Client: The target is the ribosome assembly RNA-binding protein YhbY from Myxococcia: MAPPPRPAPPLSGNQSRHLRALAHSTKPVVQVGKNGWSAGLRAEIDAALLAHELIKVRITGEAPLDSGALAVHIAAENGAAVVQTVGHTLTVYRRHPNKPKIELPKRRQGARP

The starting binder is a nanobody: QVQLQESGGGLVQAGGSLRLSCAASGSIGRIKMNGWYRQAPGKQRELLASILSNGAIYYADSVKDRFTISRDNAKNTVYLQINSLKPEDTAVYYCNSVVQAANYYYLGYWGQGTQVTVSS

Computed backbone of the complex, before any changes:
């Protein structure tokens, strides 16, 4: 009787720009190596998102997956929003449920989804 | 919008096999990944296998020698062949589709699950 996974809320354009700016000076805290996607990697990403909310994941040359495949897995498995991909580095965001650290700008008034 | 319906579960003796099916309908052209998960009582849901729209396949280490994911595009159906079943494989099995709704925006859809029970 476990609840179904919750999809990440969509980011508006200004929220994405805000997160990209915050991520610019950060270093990757998770690496994906030759083992690719795994339960261990999912758990490592989950812990990093709880600690930091906004993280970079680096895909090494040995990894058997590309950034698109990683993005799909993280969205599906960790419920995180994908902010951007630059080279072999994927930036992802997930708001902490109880102790958020990052304040996102409000969506622009009058914009409709 | 994607609707998913699992079938093929049931009761089977240890060592047996089942083929699970996941029929998809709706806006299926935007599916980027189909996956099979399971969840036993009191445990977290685990990804068993996935197949991406480009054909790439992932298996969890716990099942990679016994389970096979496949896709029949003509029937819009994804399958999971589960062989050499053990009592610890007893769980509700769920199929999942992930669609790309926009750049970097993904939506997940789930079926209601099919029970697999493996008796010793």
């Amino acid at each position: 009787m476990a609840p179904p996974p919750r999809p990440a809320p969509p980011l508006s354009g200004n929220q994405s720009r805000h997160l990209r700016a915050l991520a610019h000076s950060t270093k990757p805290v998770v690496q994906v190596g030759k083992n690719g996607w795994s339960a261990g990697l999912r758990a490592e990403i989950d812990a990093a998102l709880l600690a930091h909310e906004l993280i970079k994941v680096r895909i090494t040359g040995e990894a058997p997956l590309d950034s698109g495949a990683l993005a799909v897995h993280i969205a599906a498995e960790n419920g995180a929003a994908v902010v951007q991909t630059v080279g072999h580095t994927l930036t992802v965001y997930r708001r902490h449920p109880n102790k958020p650290k990052i304040e996102l700008p409000k969506r622009r008034q009058g914009a409709r989804p | 919008q994607v609707q998913l319906q699992e079938s093929g579960g049931g009761l089977v003796q240890a060592g047996g096999s089942l083929r699970l099916s996941c029929a998809a309908s709706g806006s299926i052209g935007r599916i980027k990944m189909n996956g099979w998960y399971r969840q036993a009582p009191g445990k977290q849901r685990e990804l068993l296998a996935s197949i991406l729209s480009n054909g790439a396949i992932y298996y969890a280490d716990s099942v990679k020698d016994r389970f096979t994911i496949s896709r029949d595009n003509a029937k819009n159906t994804v399958y999971l062949q589960i062989n050499s079943l053990k009592p610890e494989d007893t769980a509700v099995y769920y199929c999942n589709s992930v669609v790309q709704a926009a750049n970097y925006y993904y939506l997940g859809y789930w079926g209601q699950g099919t029970q697999v029970t493996v008796s010793s």

How does it sit?

Consultant: All structures and binding outcomes here are computed from modelled interfaces, not measured. Numbering runs sequentially along each chain, with no antibody scheme.

In the binder's CDR3, Tyr104 lies against target Val82, Val83 and Gln84 on a strand and hydrogen-bonds to the backbone of Thr85. Binder Tyr105 meets target Pro10 in a loop, while Tyr106 covers Ala71, Val72 and Ala75 on a target helix. Binder Met33 and Val98 also touch that Val72. From CDR2, Leu52 reaches target Ala69, and Tyr58 target Trp37 and His73. Framework Tyr37 and Leu47 meet target Glu77, the tyrosine with a hydrogen bond, and Arg45 rests on target Pro5.

Client: Does Lys32→Tyr/Tyr58→Phe leave the nanobody binding better or worse?

Consultant: Far worse, by prediction. Lys32 in CDR1 only grazes target Val72, while Tyr58 contacts target Trp37 and His73. Phenylalanine keeps the ring without its hydroxyl, but no reliable pose emerges to show which mutation matters. The starting design remains the parent sequence, the best so far.

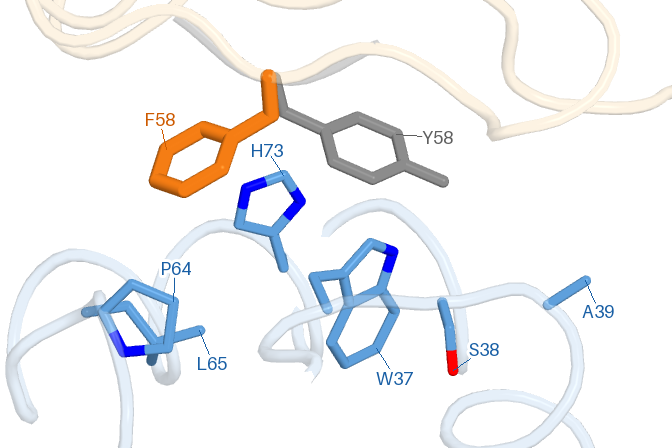
Tyr58→Phe is overlaid on the earlier pose, with the old side chain gray, the new one orange and target residues, including Trp37 and His73, blue. Each close-up shows one of several predicted models, with close polar atoms joined by dashes; a bond that most other predictions lack is treated as absent in the text.

Client: Judge the Tyr105→Gln variant: does binding drop?

Consultant: No, predicted binding holds about steady. Glutamine touches target Pro10 as tyrosine does, and binder Tyr106 picks up target Val82. The ring seems dispensable here, but the parent sequence stays.

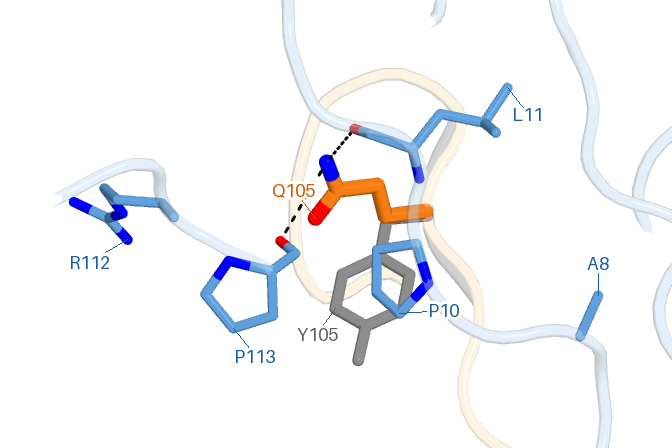
Tyr105→Gln is shown near target Ala8, Pro10 and Leu11.

Client: What would you anticipate from Gly29→Ser/Tyr104→Asp/Tyr105→Gln?

Consultant: A decline in modelled binding. Gly29 in CDR1 has no lasting target contact, whereas Tyr104 lies along the target strand, and the variant cannot be placed with confidence. Since Gln105 alone is tolerated, suspicion falls on the other mutations or the combination.

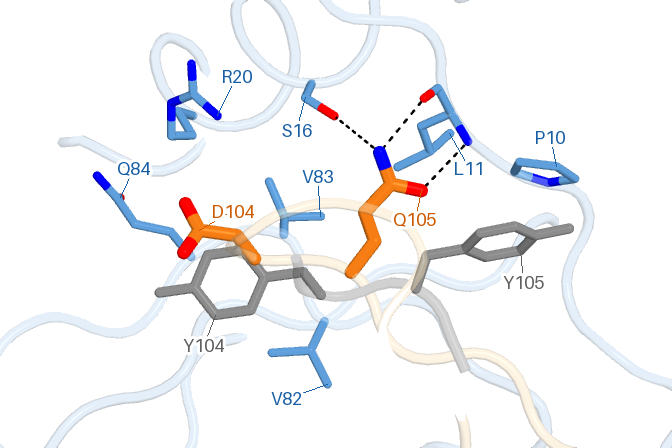
Tyr104→Asp and Tyr105→Gln appear with target Pro10, Leu11 and Val82 to Gln84.

Client: What is the impact of Tyr104→Thr on binding strength?

Consultant: Computed strength is essentially unaffected. Threonine keeps target Val82 and Val83 but gives up Gln84 and the Thr85 hydrogen bond. Binder Ser50 gains a hydrogen bond to target His73, and Tyr106 adds target Val82, which may compensate. The mutation is not kept.

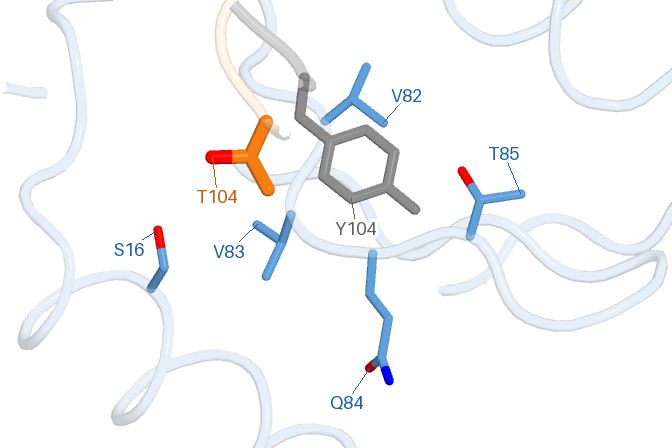
Tyr104→Thr is shown beside target Val82 to Thr85.

Client: Is binding better or worse with Leu52→Ser/Tyr105→Asp?

Consultant: It is predicted to be much worse. Leu52 and Tyr105 cover target Ala69 and Pro10, respectively. Small polar or charged replacements may suit those nonpolar surfaces poorly, though there is no trustworthy pose to confirm it.

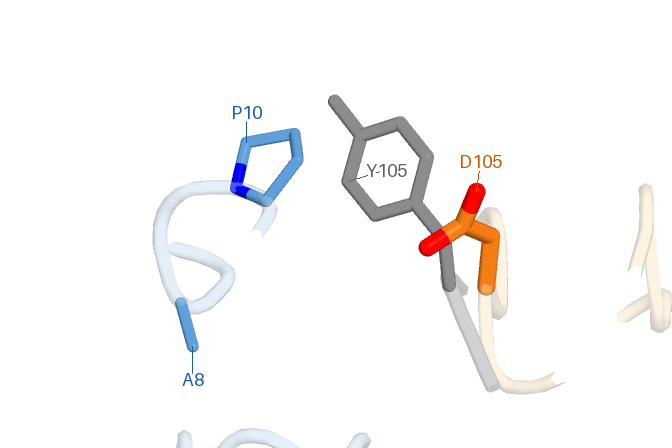
Tyr105→Asp is drawn with target Ala8 and Pro10.

Client: Does binding drop with Tyr104→Ile?

Consultant: Yes, predicted binding drops sharply. Tyrosine's contacts with target Val82 to Thr85 give way to an uncertain placement. Threonine is also small and branched near the backbone, yet is tolerated, so losing the ring is not enough to explain this.

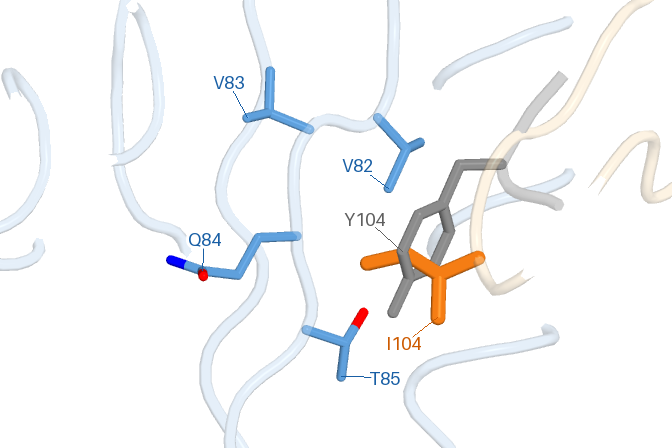
Tyr104→Ile appears alongside target Val82 to Thr85.

Client: What would you expect of Tyr58→Thr/Tyr105→Trp?

Consultant: A steep computed decline. Threonine removes the ring that meets target Trp37 and His73, while tryptophan adds bulk by target Pro10. Either could hurt, and the complex is too uncertain to separate them.

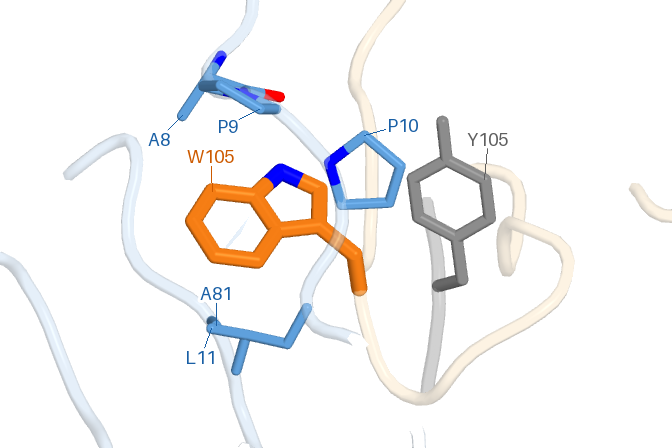
Tyr105→Trp is shown near target Pro10, Leu11 and Ala81.

Client: How does Ser50→Gly/Leu52→Pro/Tyr105→Asp affect binding strength?

Consultant: Predicted strength decreases greatly. The original residues brush target His73 and rest on Ala69 and Pro10, respectively; the variant finds no dependable fit. Glycine and proline could disturb the CDR2 backbone, and aspartate brings charge to a nonpolar patch, but their effects are entangled.

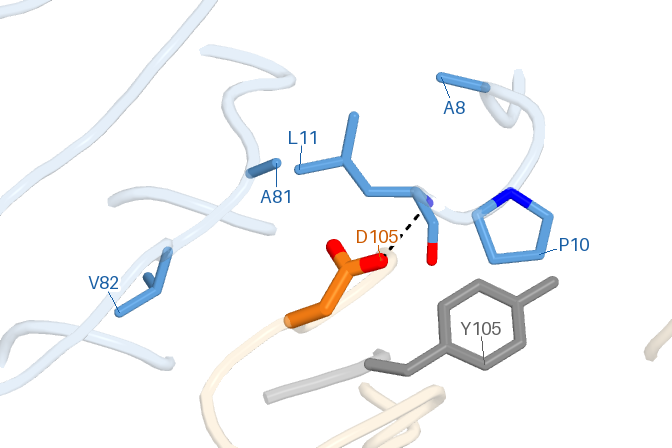
Tyr105→Asp is shown among target Pro10, Leu11, Ala81 and Val82.

Client: Tell me whether Tyr104→Gln/Tyr106→Asn makes binding better or worse.

Consultant: Far worse, as modelled. The rings lying on the target's strand and helix both go, and no convincing pose remains. Asparagine may be too small and polar to cover target Ala71, Val72 and Ala75, although Gln104 could share the blame.

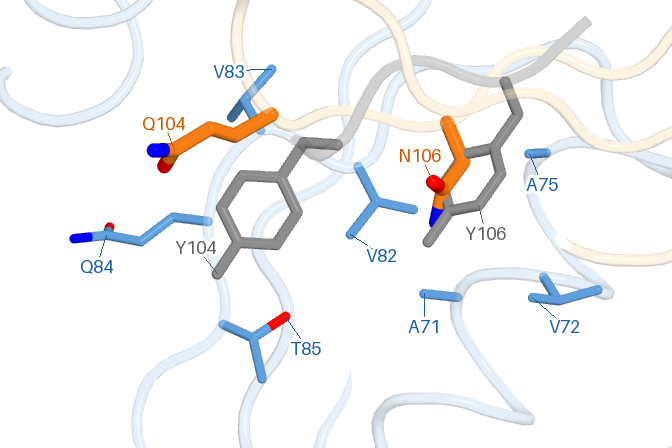
Tyr104→Gln/Tyr106→Asn appears with target Ala71, Val72, Ala75 and Val82 to Thr85.

Client: Judge Ser50→Gly alone: does binding drop?

Consultant: Yes, it is predicted to drop. The light touch on target His73 disappears and the binder shifts. Its Leu47, Leu52 and Tyr58 lose target Glu77, Ala69 and Trp37, respectively. Binder Val98 gains target Ala76, and Tyr105 gains target Leu11 and Val83, apparently without making up the loss. A side chain at 50 may help seat this face.

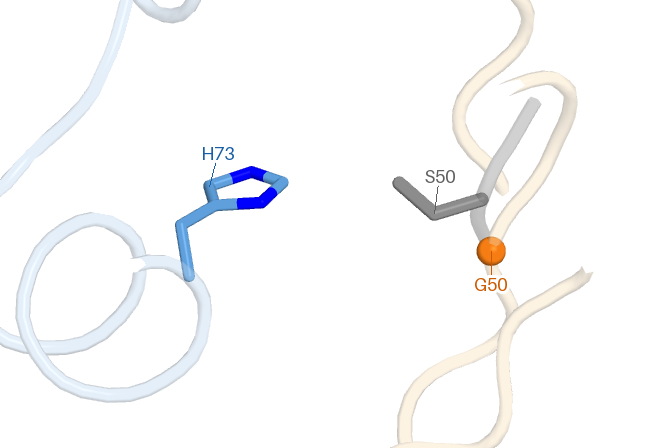
Ser50→Gly is drawn next to target His73.

Client: What outcome would you anticipate for Ser50→Gln/Leu52→Tyr/Tyr104→Met?

Consultant: A predicted improvement, making this the parent sequence. Gln50 lightly touches target Val72 as well as His73, Tyr52 trades target Ala69 for Val72, and Met104 rests on target Thr85 in place of tyrosine's broader strand contacts.

The pose shifts, bringing binder Val98 onto target Ala75 and Ala76, and binder Tyr94 onto target Pro4. Binder Leu47, Tyr58 and Tyr105 release target Glu77, Trp37 and Pro10, respectively. Fuller coverage of the helix's nonpolar face may be the benefit, but no single mutation can be credited.

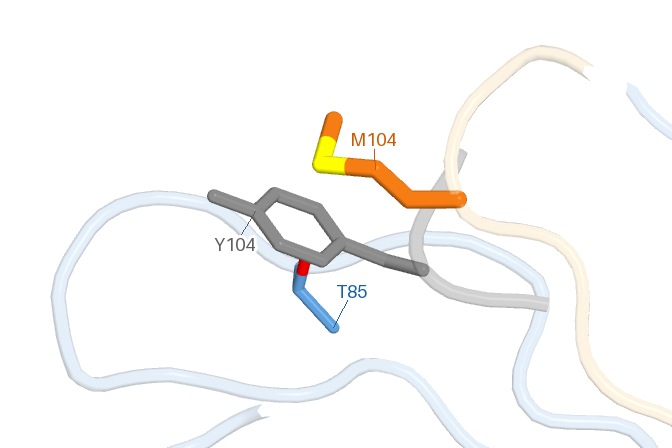
Tyr104→Met is shown by target Thr85, with the old binder overlaid on the new pose.

Client: Identify the impact of Tyr105→Arg/Leu107→Ile.

Consultant: Expected binding strength falls steeply. In the parent sequence, Tyr105 hydrogen-bonds to the target's Leu11 backbone and touches its Leu11, Ala81 and Val83, while Leu107 meets target Ala8, Pro10 and Ala81. The variant has no reliable placement. Added charge or altered branching may fit this greasy patch badly.

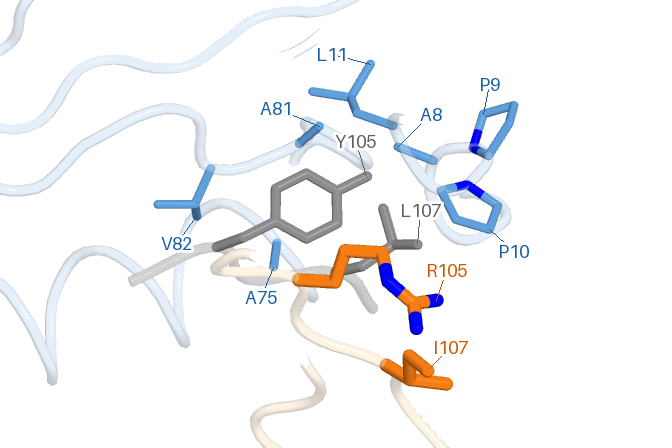
Tyr105→Arg/Leu107→Ile appears with target Ala8 to Leu11, Ala81 and Val82.

Client: Does Met104→Asp leave binding better or worse?

Consultant: Better, by prediction, and it is carried forward. Aspartate keeps the contact with target Thr85 and adds a hydrogen bond to it. In this pose, a short hydrogen-bond acceptor plausibly suits that polar residue better than methionine does.

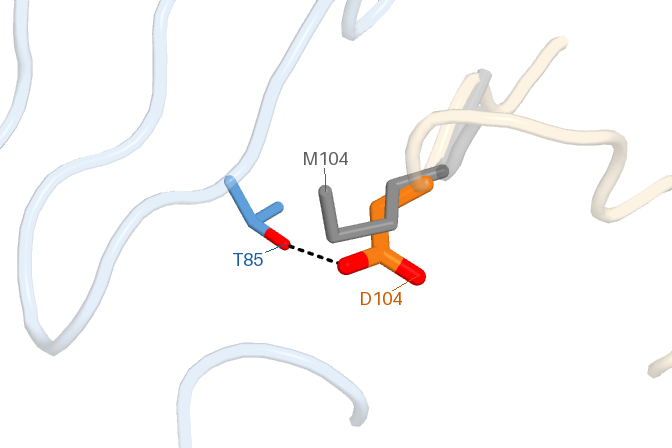
Met104→Asp is drawn beside target Thr85.

Client: Does binding drop with Gln50→Ser/Ala101→Ile?

Consultant: Yes, computed binding drops a long way. Serine loses glutamine's faint contact with target His73, while position 101 in CDR3 has no steady contact either way. Binder Asp104 also loses its hydrogen bond to target Thr85. That suggests an indirect effect, though the contacts hardly explain its size.

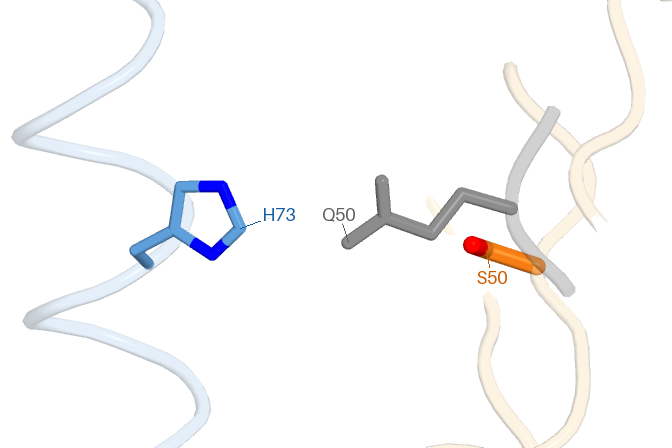
Gln50→Ser is shown near target His73.

Client: What would you expect from Tyr105→Gln/Leu107→Val?

Consultant: An improvement in predicted binding, so both join the parent sequence. Gln105 keeps the packing and backbone hydrogen bond with target Leu11, shedding Ala81, Val83 and Pro113. Val107 keeps target Pro10 but not Ala8 or Ala81. Framework Tyr37 and Arg45 gain target Met1, while binder Tyr52 leaves target Val72 and Asp104 leaves target Thr85. Smaller side chains may let the framework settle against the target's N-terminus.

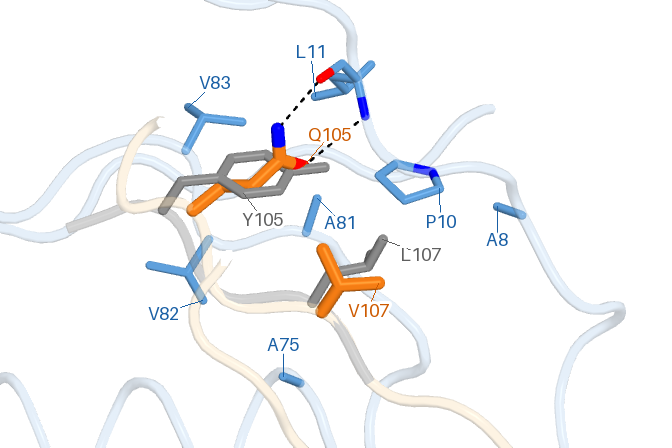
Tyr105→Gln/Leu107→Val appears with target Pro10, Leu11 and Ala81 to Val83.

Client: What does Asn34→Met do to binding strength?

Consultant: Modelled strength decreases. Neither residue at this CDR1 position holds a target contact. Binder Tyr52 regains target Val72, but Tyr37 and Arg45 lose target Met1, so methionine may indirectly alter how the binder sits.

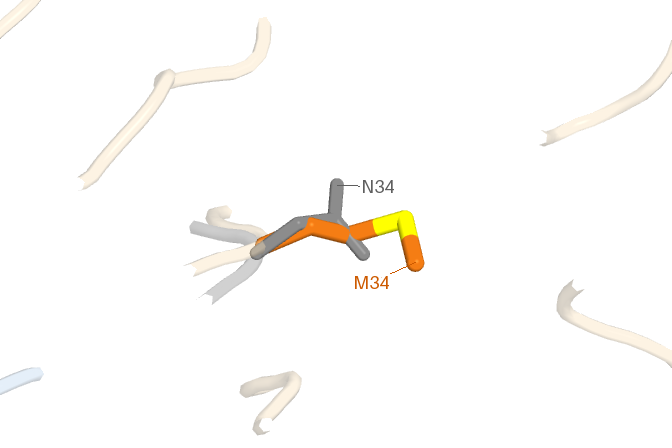
Asn34→Met is shown with no target residue close enough to draw.

Client: Is Asn96→Phe better or worse for binding?

Consultant: Much worse, in the prediction. At the base of CDR3, phenylalanine turns a glancing contact with target Ala76 into packing, and binder Trp110 gains target Pro5. However, binder Tyr37 and Arg45 again lose target Met1. The ring may gain its local contact at the expense of the wider fit.

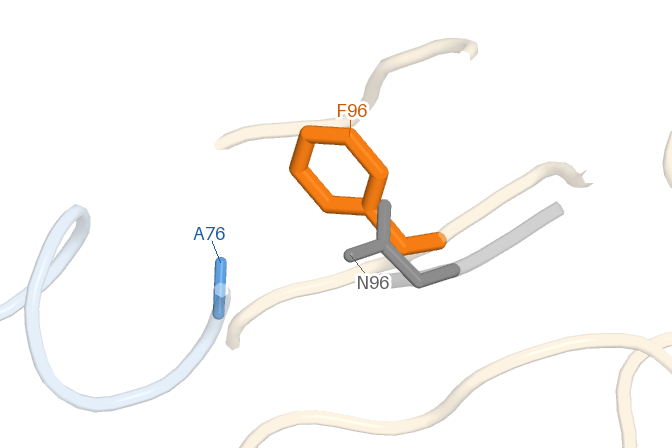
Asn96→Phe is drawn beside target Ala76.

Client: Judge Tyr106→Ser/Gly108→Tyr: does binding drop?

Consultant: Yes, predicted binding drops heavily. Tyr106 covers target Ala71, Val72 and Val82 and pairs backbone to backbone with Val82; serine touches only target Gly68 and Val72. Gly108 just brushes target Ala75, whereas Tyr108 meets target Val72, His73 and Ala76 and hydrogen-bonds to Glu77. These contacts belong to a different pose and apparently cannot replace the hold on the strand.

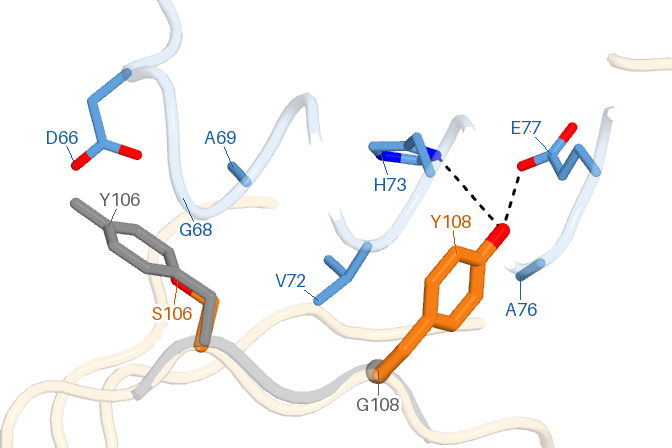
Tyr106→Ser/Gly108→Tyr appears near target Gly68, Val72, His73 and Glu77, with the old binder overlaid on the new pose.

Client: What would you anticipate with Gln105→Arg/Tyr106→Asp?

Consultant: A large predicted decline. Charged residues replace the glutamine on target Leu11 and the ring on target Ala71, Val72 and Val82, and no credible pose results. Burying charge there is probably costly, though neither mutation is isolated.

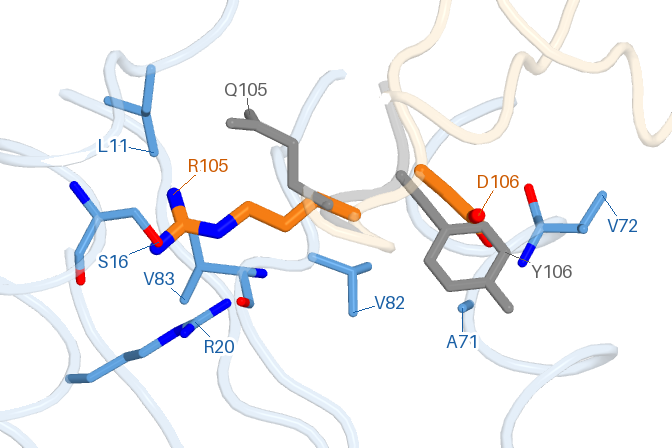
Gln105→Arg/Tyr106→Asp is overlaid on the earlier pose, near target Leu11, Ala71, Val72 and Val82.

Client: Which design comes out best overall?

Consultant: The one carrying Ser50→Gln/Leu52→Tyr/Tyr104→Asp/Tyr105→Gln/Leu107→Val. It is predicted to bind far better than the start, with a confidently modelled interface: QVQLQESGGGLVQAGGSLRLSCAASGSIGRIKMNGWYRQAPGKQRELLAQIYSNGAIYYADSVKDRFTISRDNAKNTVYLQINSLKPEDTAVYYCNSVVQAANDQYVGYWGQGTQVTVSS

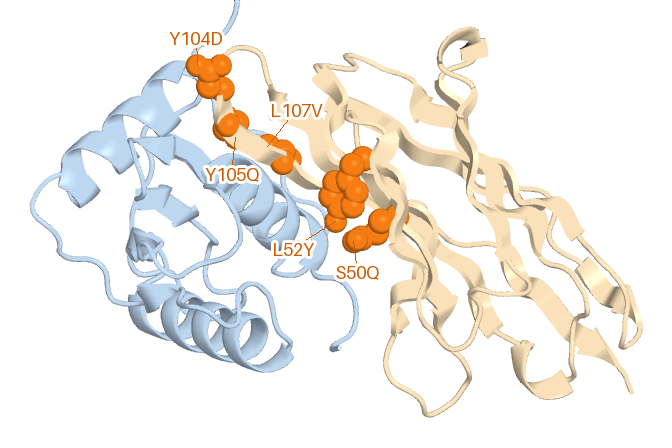
The final complex shows the target in pale blue and the binder in pale orange, with side chains that differ from the start as orange spheres.

Client: So what does this target want from a binder?

Consultant: The predictions favor nonpolar cover for the target helix around Val72, supplied by binder Met33, Val98 and an aromatic Tyr106, which also pairs with the backbone of target Val82. They favor polar Asn103 and Gln105 hydrogen-bonding to the target's Leu11 backbone, and a compact hydrophobic Val107 on target Pro10. The framework contributes too: Tyr37 hydrogen-bonds to target Glu77, Gln44 and Arg45 hold target Met1, and Trp110 lies on target Pro4.

Binder Gln50, Tyr52 and Asp104 arrive with predicted gains but lack firm final contacts, so their value probably depends on context. Indeed, Asp104 and Gln105 fare worse when added with Ser29 to the starting design.

The predictions disfavor Gly50, Ile104, Met34 and Phe96 in the binder, each as a single mutation. Variants with charge at 105, or without tyrosine at 58 or 106, also fare badly, though always alongside other mutations.